The target was the HTH-type transcriptional repressor YtrA from Lachnospiraceae.

Target sequence: MIYREALPAGSRLPSVRQLAMDLSINPNTIQRAYAQLEKEGLIYPVKGKGNFVADTQQIKKKNREDYRRELLETVQKGRSLGFSEEELVAEVEHSYEEGEE

Starting nanobody, numbered sequentially along the chain: QVQLVESGGGSVQAGGSLRLSCAASGRTFINWLEAWFRQAPGKERENVAVIFGADGDTYYAESVKGRFTISRDNAKNTVYLQMNSLKPEDTAVYYCAAVNLLGVRFRDSNGYGYWGQGTQVTVSS

Co-folded model of the target and the binder:
């Protein structure tokens, strides 16, 4: 499983109650945090089902920026381990082909 | 890798002030939820204050409202807890914590993604 910093659009967030229990903080704090995220267009509520990550240009841009940052960090680590640019490019190309099997 | 390091703890007389710092190394937390917790001997760890989002919205436990202030210096990647009018019941180990509410780790219910190791605050009568 590839671990990502940001959840993809359409992902369901924990309930206010569950998150407050997990983080050991007041549920009102979580409610206000979710309200702020909704005001900013980053999440949306669905009555009876909870809160979900929005599929907006802002979310798409943020997800791509976060991914780019993670990629650059990974490339830097590869350089420190002795990977050449050519080797790293080959890995990227191989990765695009592997998903066919 | 992100590490949180607390500093600023110590001993002070009742009515005094201390300022705790939580410095982040590695990736920044500018738009994440950051929190201070404390744990007194024989008690459960409790949330003291929270700061969230780019606007820096803050939340406080009732027991510290008006006395403690959480703030963030984005240039230094540091969260502060200014503690004024300290009381003996504020004696505890104080911890900072951080999490990305829209992150994968949060979705997996691991709680906070990052914790400091704690700093002791002792308030004498």
């Amino acid at each position: 499983m590839i671990y990502r910093e940001a959840l993809p659009a359409g992902s369901r967030l924990p309930s206010v109650r569950q998150l407050a229990m997990d983080l050991s903080i007041n549920p009102n704090t979580i409610q206000r945090a979710y309200a702020q995220l909704e005001k900013e267009g980053l999440i949306y509520p669905v009555k009876g089902k909870g809160n979900f990550v929005a599929d907006t240009q802002q979310i798409k841009k943020k997800n791509r920026e976060d991914y780019r940052r993670e990629l650059l960090e990974t490339v830097q680590k590869g350089r420190s381990l002795g990977f050449s640019e050519e080797e790293l490019v080959a890995e990227v190309e191989h990765s695009y082909e592997e998903g066919e099997e | 890798q992100v590490q949180l390091v607390e500093s600023g703890g110590g001993s002070v007389q009742a009515g005094g002030s201390l300022r705790l710092s939580c410095a982040a190394s590695g990736r920044t937390f500018i738009n994440w939820l950051e929190a201070w917790f404390r744990q007194a001997p024989g008690k459960e760890r409790e949330n003291v204050a929270v700061i969230f989002g780019a606007d820096g919205d803050t939340y406080y436990a009732e027991s510290v409202k008006g006395r403690f202030t959480i703030s963030r210096d984005n240039a230094k990647n540091t969260v502060y807890l200014q503690m004024n009018s300290l009381k003996p019941e504020d004696t505890a180990v104080y911890y900072c914590a951080a999490v990305n509410l829209l992150g994968v780790r949060f979705r997996d219910s691991n709680g906070y993604g990052y914790w400091g190791q704690g700093t002791q605050v002792t308030v004498s009568s």

All structures and binding effects described here were computed, not measured.

The first variant combined Y112L and Y114F in the binder's CDR3. Tyr112 lay against the target's Leu23 and hydrogen-bonded to its backbone, while Tyr114 had no stable contact. Predicted affinity was about the same as the parent's, so the parent was kept. Leu112 retained the Leu23 contact without the hydrogen bond, and the binder shifted, with Phe114 forming a backbone hydrogen bond to the target's Met1. Gains and losses may have cancelled.

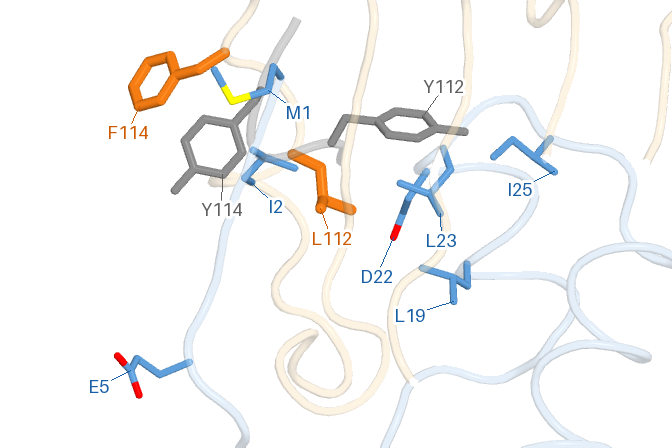
Y112L and Y114F near the target's Leu23 and Met1, with old side chains gray, new ones orange and target residues blue. These views use one predicted model apiece and draw its polar contacts as dashes; the text follows the consensus of the predictions, so the two can differ.

Next came D55A in CDR2 and V104Y in CDR3. Asp55 sat near the target's like-charged Glu40. Val104 touched the target's Arg4 and Leu7 and shared a backbone hydrogen bond with Glu5. The pair was expected to leave the complex about as strong, and was not kept. Ala55 had no steady partner, while Tyr104 moved to the target's Pro14, Leu19 and Asp22, hydrogen-bonding to the last. It apparently traded one patch for another.

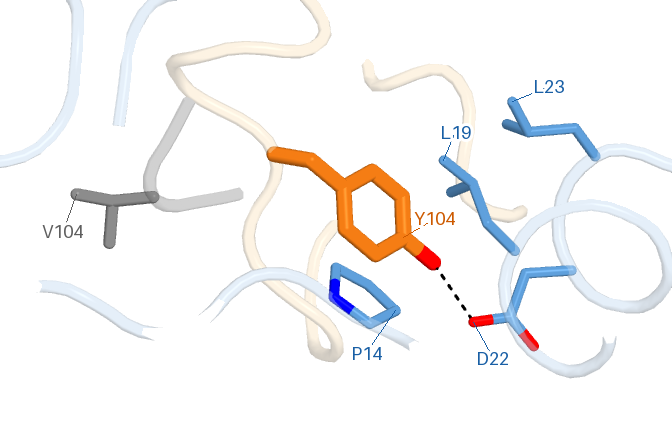
V104Y by the target's Pro14, Leu19 and Asp22, with the old binder overlaid on the new pose.

R27Y replaced a CDR1 arginine with no lasting contact, and V99T replaced a CDR3 valine resting on the target's Leu23. In the model, this variant was a far weaker binder. It could not be placed reliably on the target. A polar hydroxyl may have suited Leu23 poorly, though losing the arginine could also have mattered.

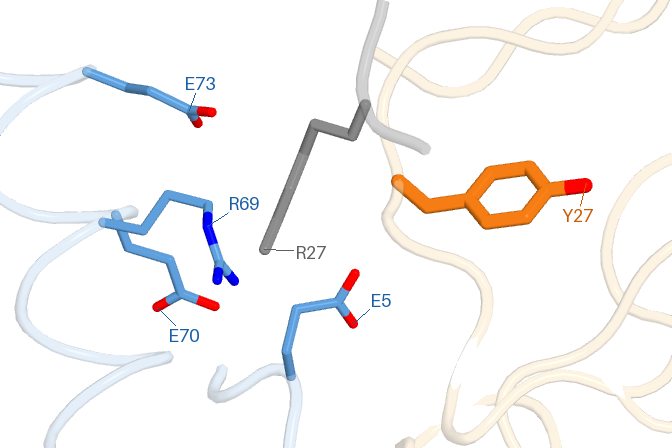
R27Y, overlaid on the parent's pose, near the target's Arg69, Glu70 and Glu73.

F52E was paired with G111N. Phe52, in CDR2, covered Ala33, Gln36 and Leu37 on a target helix, whereas Gly111, in CDR3, only grazed the target's Asp22 and Leu23. The replacements were predicted to disfavor binding strongly. No dependable arrangement emerged. A carboxylate on a largely nonpolar patch was a plausible cause, but its effect was not separated from that of Asn111.

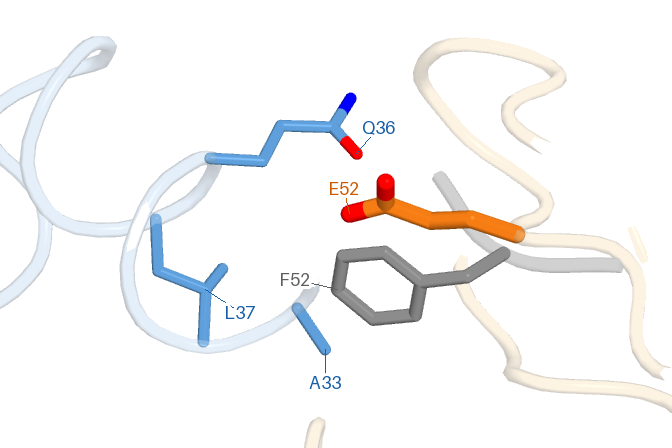
F52E, overlaid on the parent's pose, beside the target's Ala33, Gln36 and Leu37.

V104N put a polar amide in place of the valine beside the target's Arg4, Glu5 and Leu7. For predicted binding it was roughly neutral, and the parent stayed. Asn104 touched Glu5 and Leu7 and kept the backbone hydrogen bond to Glu5. Together with the tyrosine variant, this suggested that the position did not depend on one particular side chain.

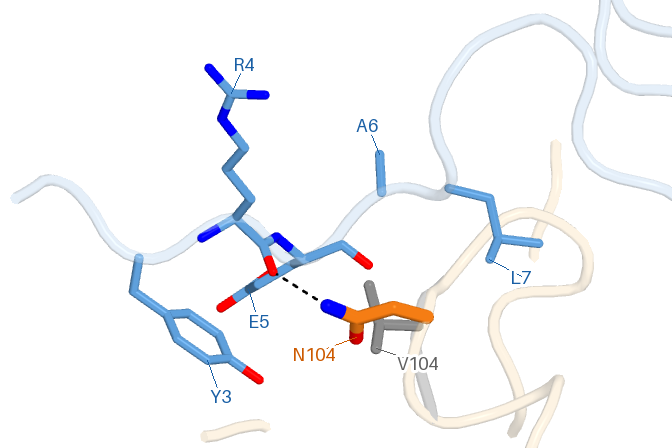
V104N alongside the target's Tyr3 through Leu7.

V50I added a methylene group to a CDR2 valine that nestled against the target's Ile25 and Thr29. The variant's modelled affinity was lower than the parent's. Its placement was uncertain, so no new contacts could be assigned. Since both residues were hydrophobic and branched, limited room seemed the likeliest explanation.

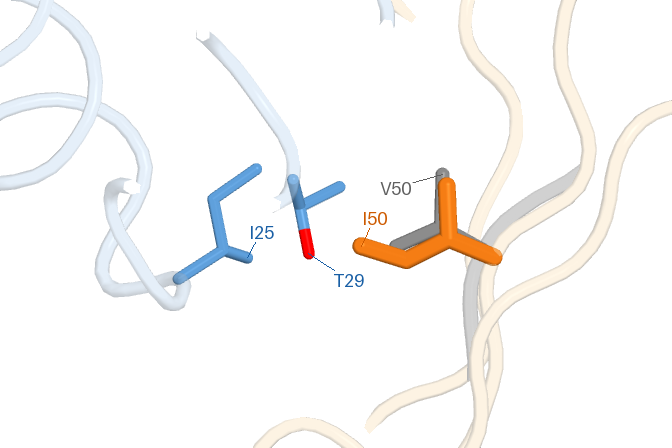
V50I next to the target's Ile25 and Thr29.

V99A trimmed the binder valine that leaned on the target's Leu23. This was expected to weaken the complex greatly. The model found no trustworthy binding position. Alanine offered less nonpolar surface and the earlier threonine was more polar, so both results fit a need for a hydrophobic side chain of about valine's size, either to meet Leu23 or to support CDR3.

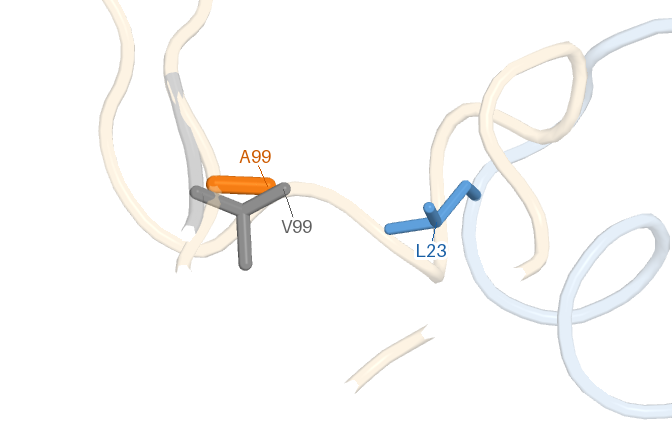
V99A, overlaid on the parent's pose, facing the target's Leu23.

L102D introduced a charge into CDR3. Leu102 sat among the target's Leu13, Leu37 and Leu42, with a backbone hydrogen bond to Leu7. Modelled with the target, the variant appeared to bind far more weakly. Its docking was unresolved. Aspartate would have had to shed water to enter this cluster of leucines, probably with little compensation.

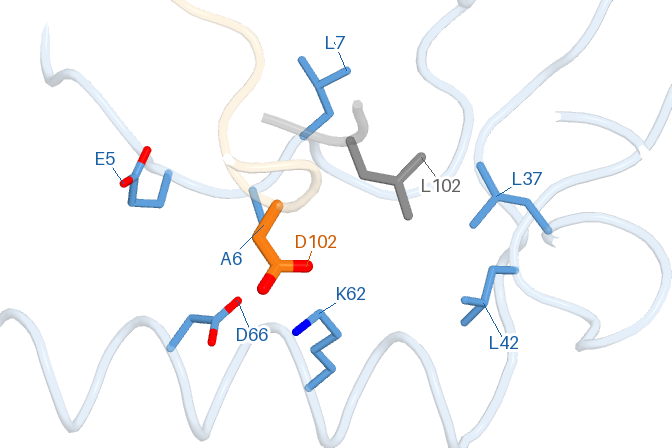
L102D, overlaid on the parent's pose, with target residues including Leu7, Leu37 and Leu42.

V50L and F106L were tried together. Val50 met the target's Ile25 and Thr29, and Phe106, in CDR3, met its Pro14 and Leu19. The pair was computed to disfavor binding. Again the geometry was uncertain. The result agreed with V50I in suggesting crowding at position 50, although removing the aromatic ring at 106 may have contributed.

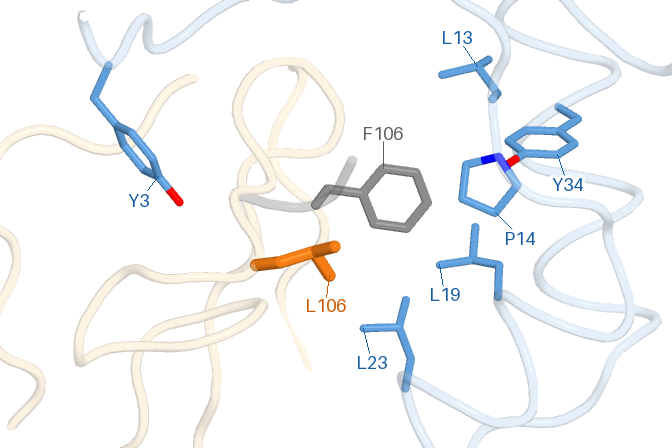
F106L, overlaid on the parent's pose, near the target's Pro14 and Leu19.

N100D and F106Y both altered CDR3. Asn100 only brushed the target's Glu5, while Phe106 rested on Pro14 and Leu19. For predicted binding the combination was beneficial, and it became the parent. Asp100 formed a salt bridge with the target's Lys62, despite lying near the like-charged Asp66. Tyr106 moved to the target's Ile2 and Arg4, and the binder's Leu102 gained Lys62 while losing Leu37. The charge pairing was a plausible source of the gain, but neither replacement was tested alone.

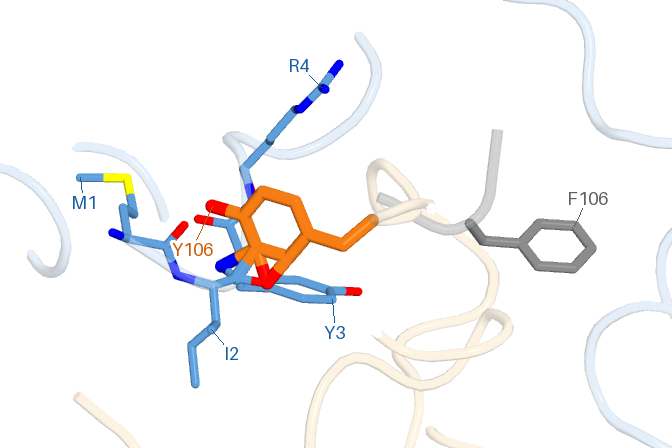
F106Y by the target's Met1 through Arg4, with the old binder overlaid on the new pose.

G53T gave a side chain to a CDR2 glycine that had only marginal contact with the target's Gln36. Affinity was predicted to be higher than the parent's, and the replacement was carried forward. Thr53 made no steady contact, so its own interactions did not explain the gain. Elsewhere, the binder's Arg27 acquired a salt bridge with the target's Asp66, while binder residues Leu33 and Tyr59 left the target's Ile25 and Thr29, respectively. Threonine may have acted indirectly, by restricting the loop's shape.

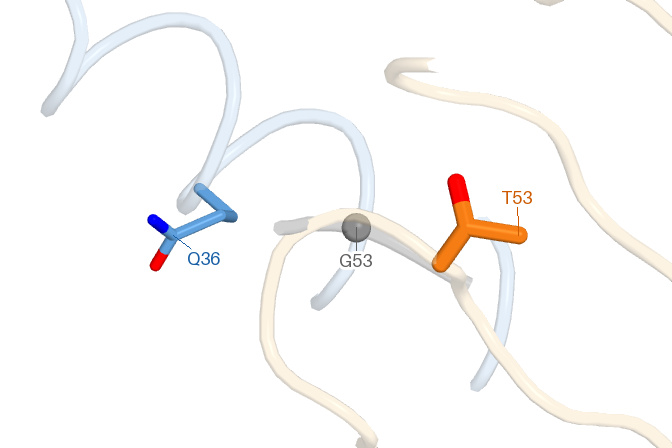
G53T near the target's Gln36.

L102F enlarged the binder leucine that now touched the target's Leu37, Leu42 and Lys62 and made a backbone hydrogen bond to Lys62. The complex was expected to be much weaker. No convincing fit was found. Since aspartate had also fared badly here, the site seemed to require a suitable shape as well as a nonpolar surface.

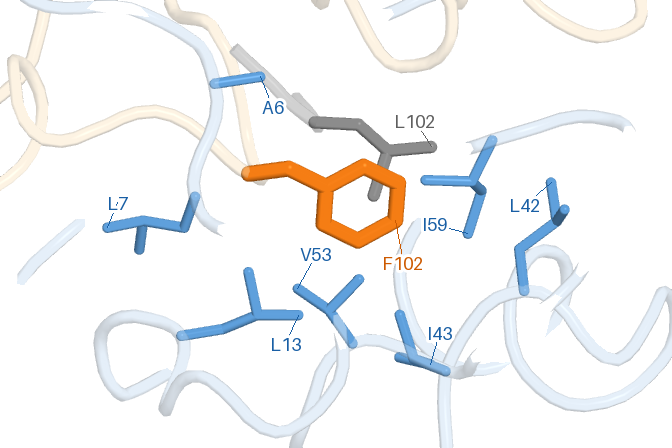
L102F among target residues including Leu13, Leu42 and Ile59.

T58I changed a CDR2 threonine joined to the target's Arg32 by a backbone hydrogen bond. The modelled variant was little different as a binder, and the parent was retained. Ile58 made only glancing contact with Arg32, suggesting that the hydrogen bond had contributed little.

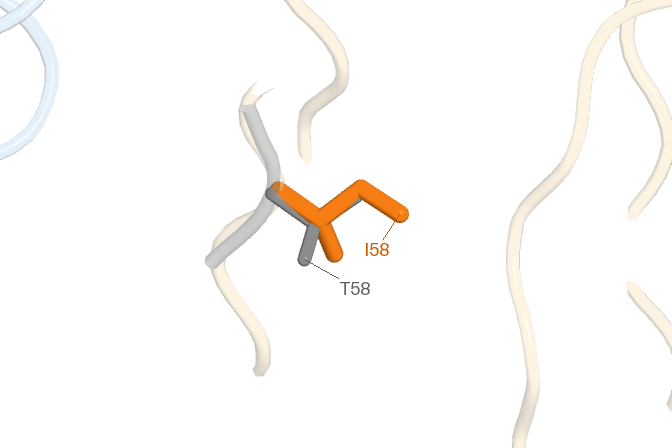
T58I, with no target residue close enough to be drawn.

D55L and R107L exchanged two charged binder residues for leucines. In this parent, Asp55 touched the target's Gln36 and Arg107 had no persistent contact. The pair was predicted to disfavor binding markedly. Leu55 still met Gln36 and Leu107 reached the target's Pro14, but the binder's Asp57 no longer lay against the target's Arg32. These modest changes did not readily explain so large a drop.

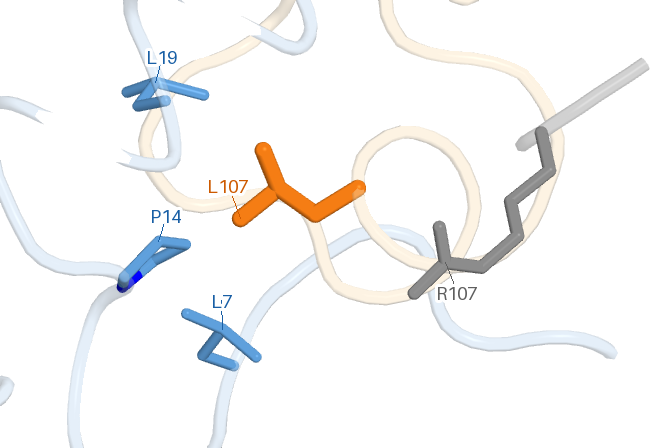
R107L by the target's Leu7, Pro14 and Leu19, with the old binder overlaid on the new pose.

R27D came with N110H. The binder's Arg27 formed a salt bridge with the target's Asp66 and lay against the like-charged Arg69, while Asn110, in CDR3, skimmed the target's Asp22 and Leu23. For computed binding, the pair was severely detrimental. The binder's position became unclear. Reversing the charge could have turned attraction to Asp66 into repulsion, though an effect of His110 was not excluded.

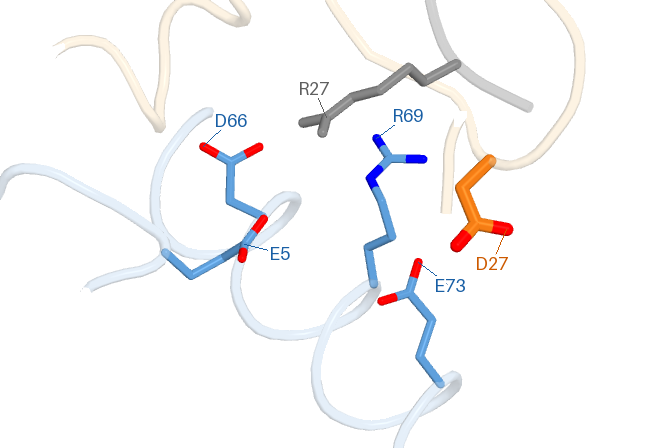
R27D, overlaid on the parent's pose, near the target's Asp66, Arg69 and Glu73.

F52Y and G111W added bulk at two binder sites. Phe52 covered the target's Ala33, Gln36 and Leu37, and Gly111 lay at the edge of its Asp22 and Leu23. Predicted affinity fell far below the parent's. Tyr52 kept Ala33 and Gln36 but lost Leu37. Trp111 pressed on Asp22 and Leu23, and the binder's Tyr112 lost its hydrogen bond to the Leu23 backbone. Either larger residue could have disturbed the fit.

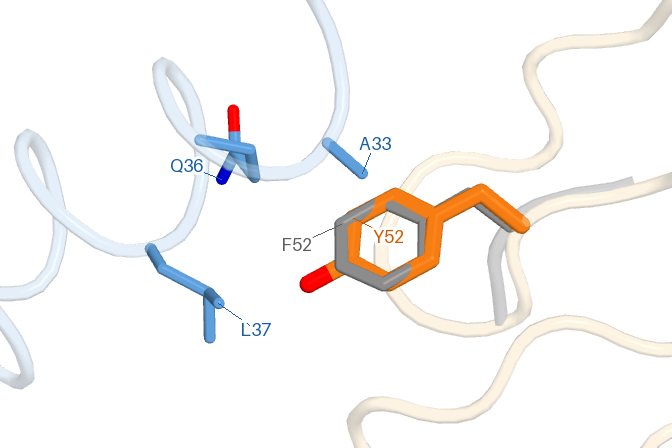
F52Y beside the target's Ala33, Gln36 and Leu37.

D108N removed the charge from a CDR3 aspartate that scarcely reached the target's Met1. It was expected to leave the complex essentially unchanged, and was not kept. Asn108 was just as peripheral, which probably explained why the charge mattered little.

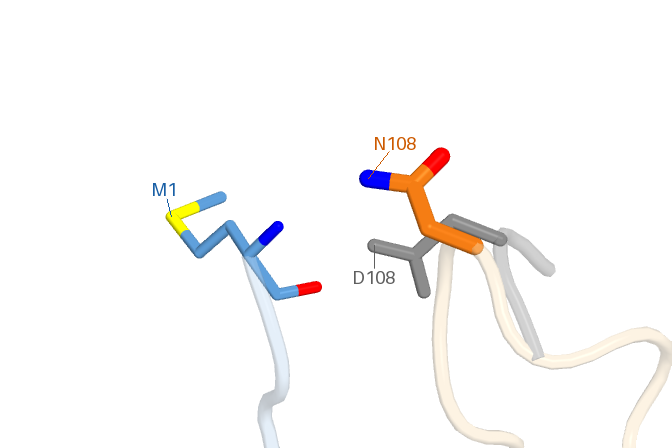
D108N near the target's Met1.

The best design therefore carried G53T, N100D and F106Y. It was predicted to bind far better than the starting nanobody, although its interface was modelled with only moderate confidence.

Final sequence: QVQLVESGGGSVQAGGSLRLSCAASGRTFINWLEAWFRQAPGKERENVAVIFTADGDTYYAESVKGRFTISRDNAKNTVYLQMNSLKPEDTAVYYCAAVDLLGVRYRDSNGYGYWGQGTQVTVSS

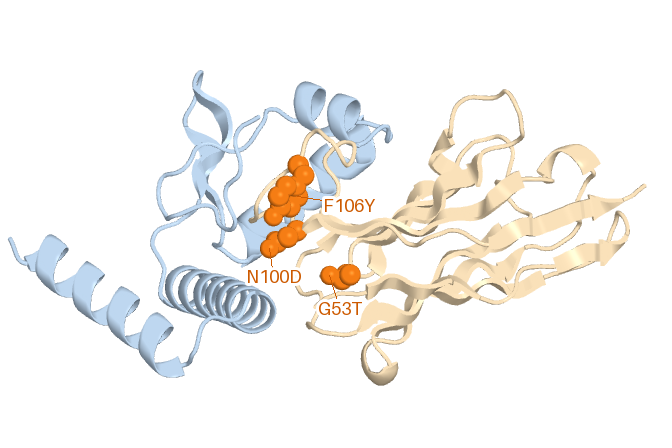
The final complex, with the target pale blue, the binder pale orange and side chains that differ from the start as orange spheres.

Overall, the predictions favored closely fitted nonpolar side chains at the core of the interface. The clearest preferences were for binder Val50 against the target's Ile25 and Thr29, Val99 against its Leu23, and Leu102 against its Leu37 and Leu42. Phe52 on the target's Ala33, Gln36 and Leu37 also seemed worth keeping, though it was only ever changed together with Gly111.

Around that core, the favored design paired opposite charges: binder Asp100 with target Lys62, binder Arg27 with target Asp66, and binder Asp57 with target Arg32. It also had tyrosine at 106, finally resting on the target's Tyr3, and threonine at 53, which seemed to help indirectly. Binder positions 58, 104 and 108 tolerated the replacements tried, as did 112 and 114 together.

The predictions argued against enlarging Val50, shrinking Val99, or placing a charge or an aromatic ring at 102. Less directly, because the evidence came from paired replacements, they also argued against giving up Arg27, adding a side chain at 111, or making both 55 and 107 leucine.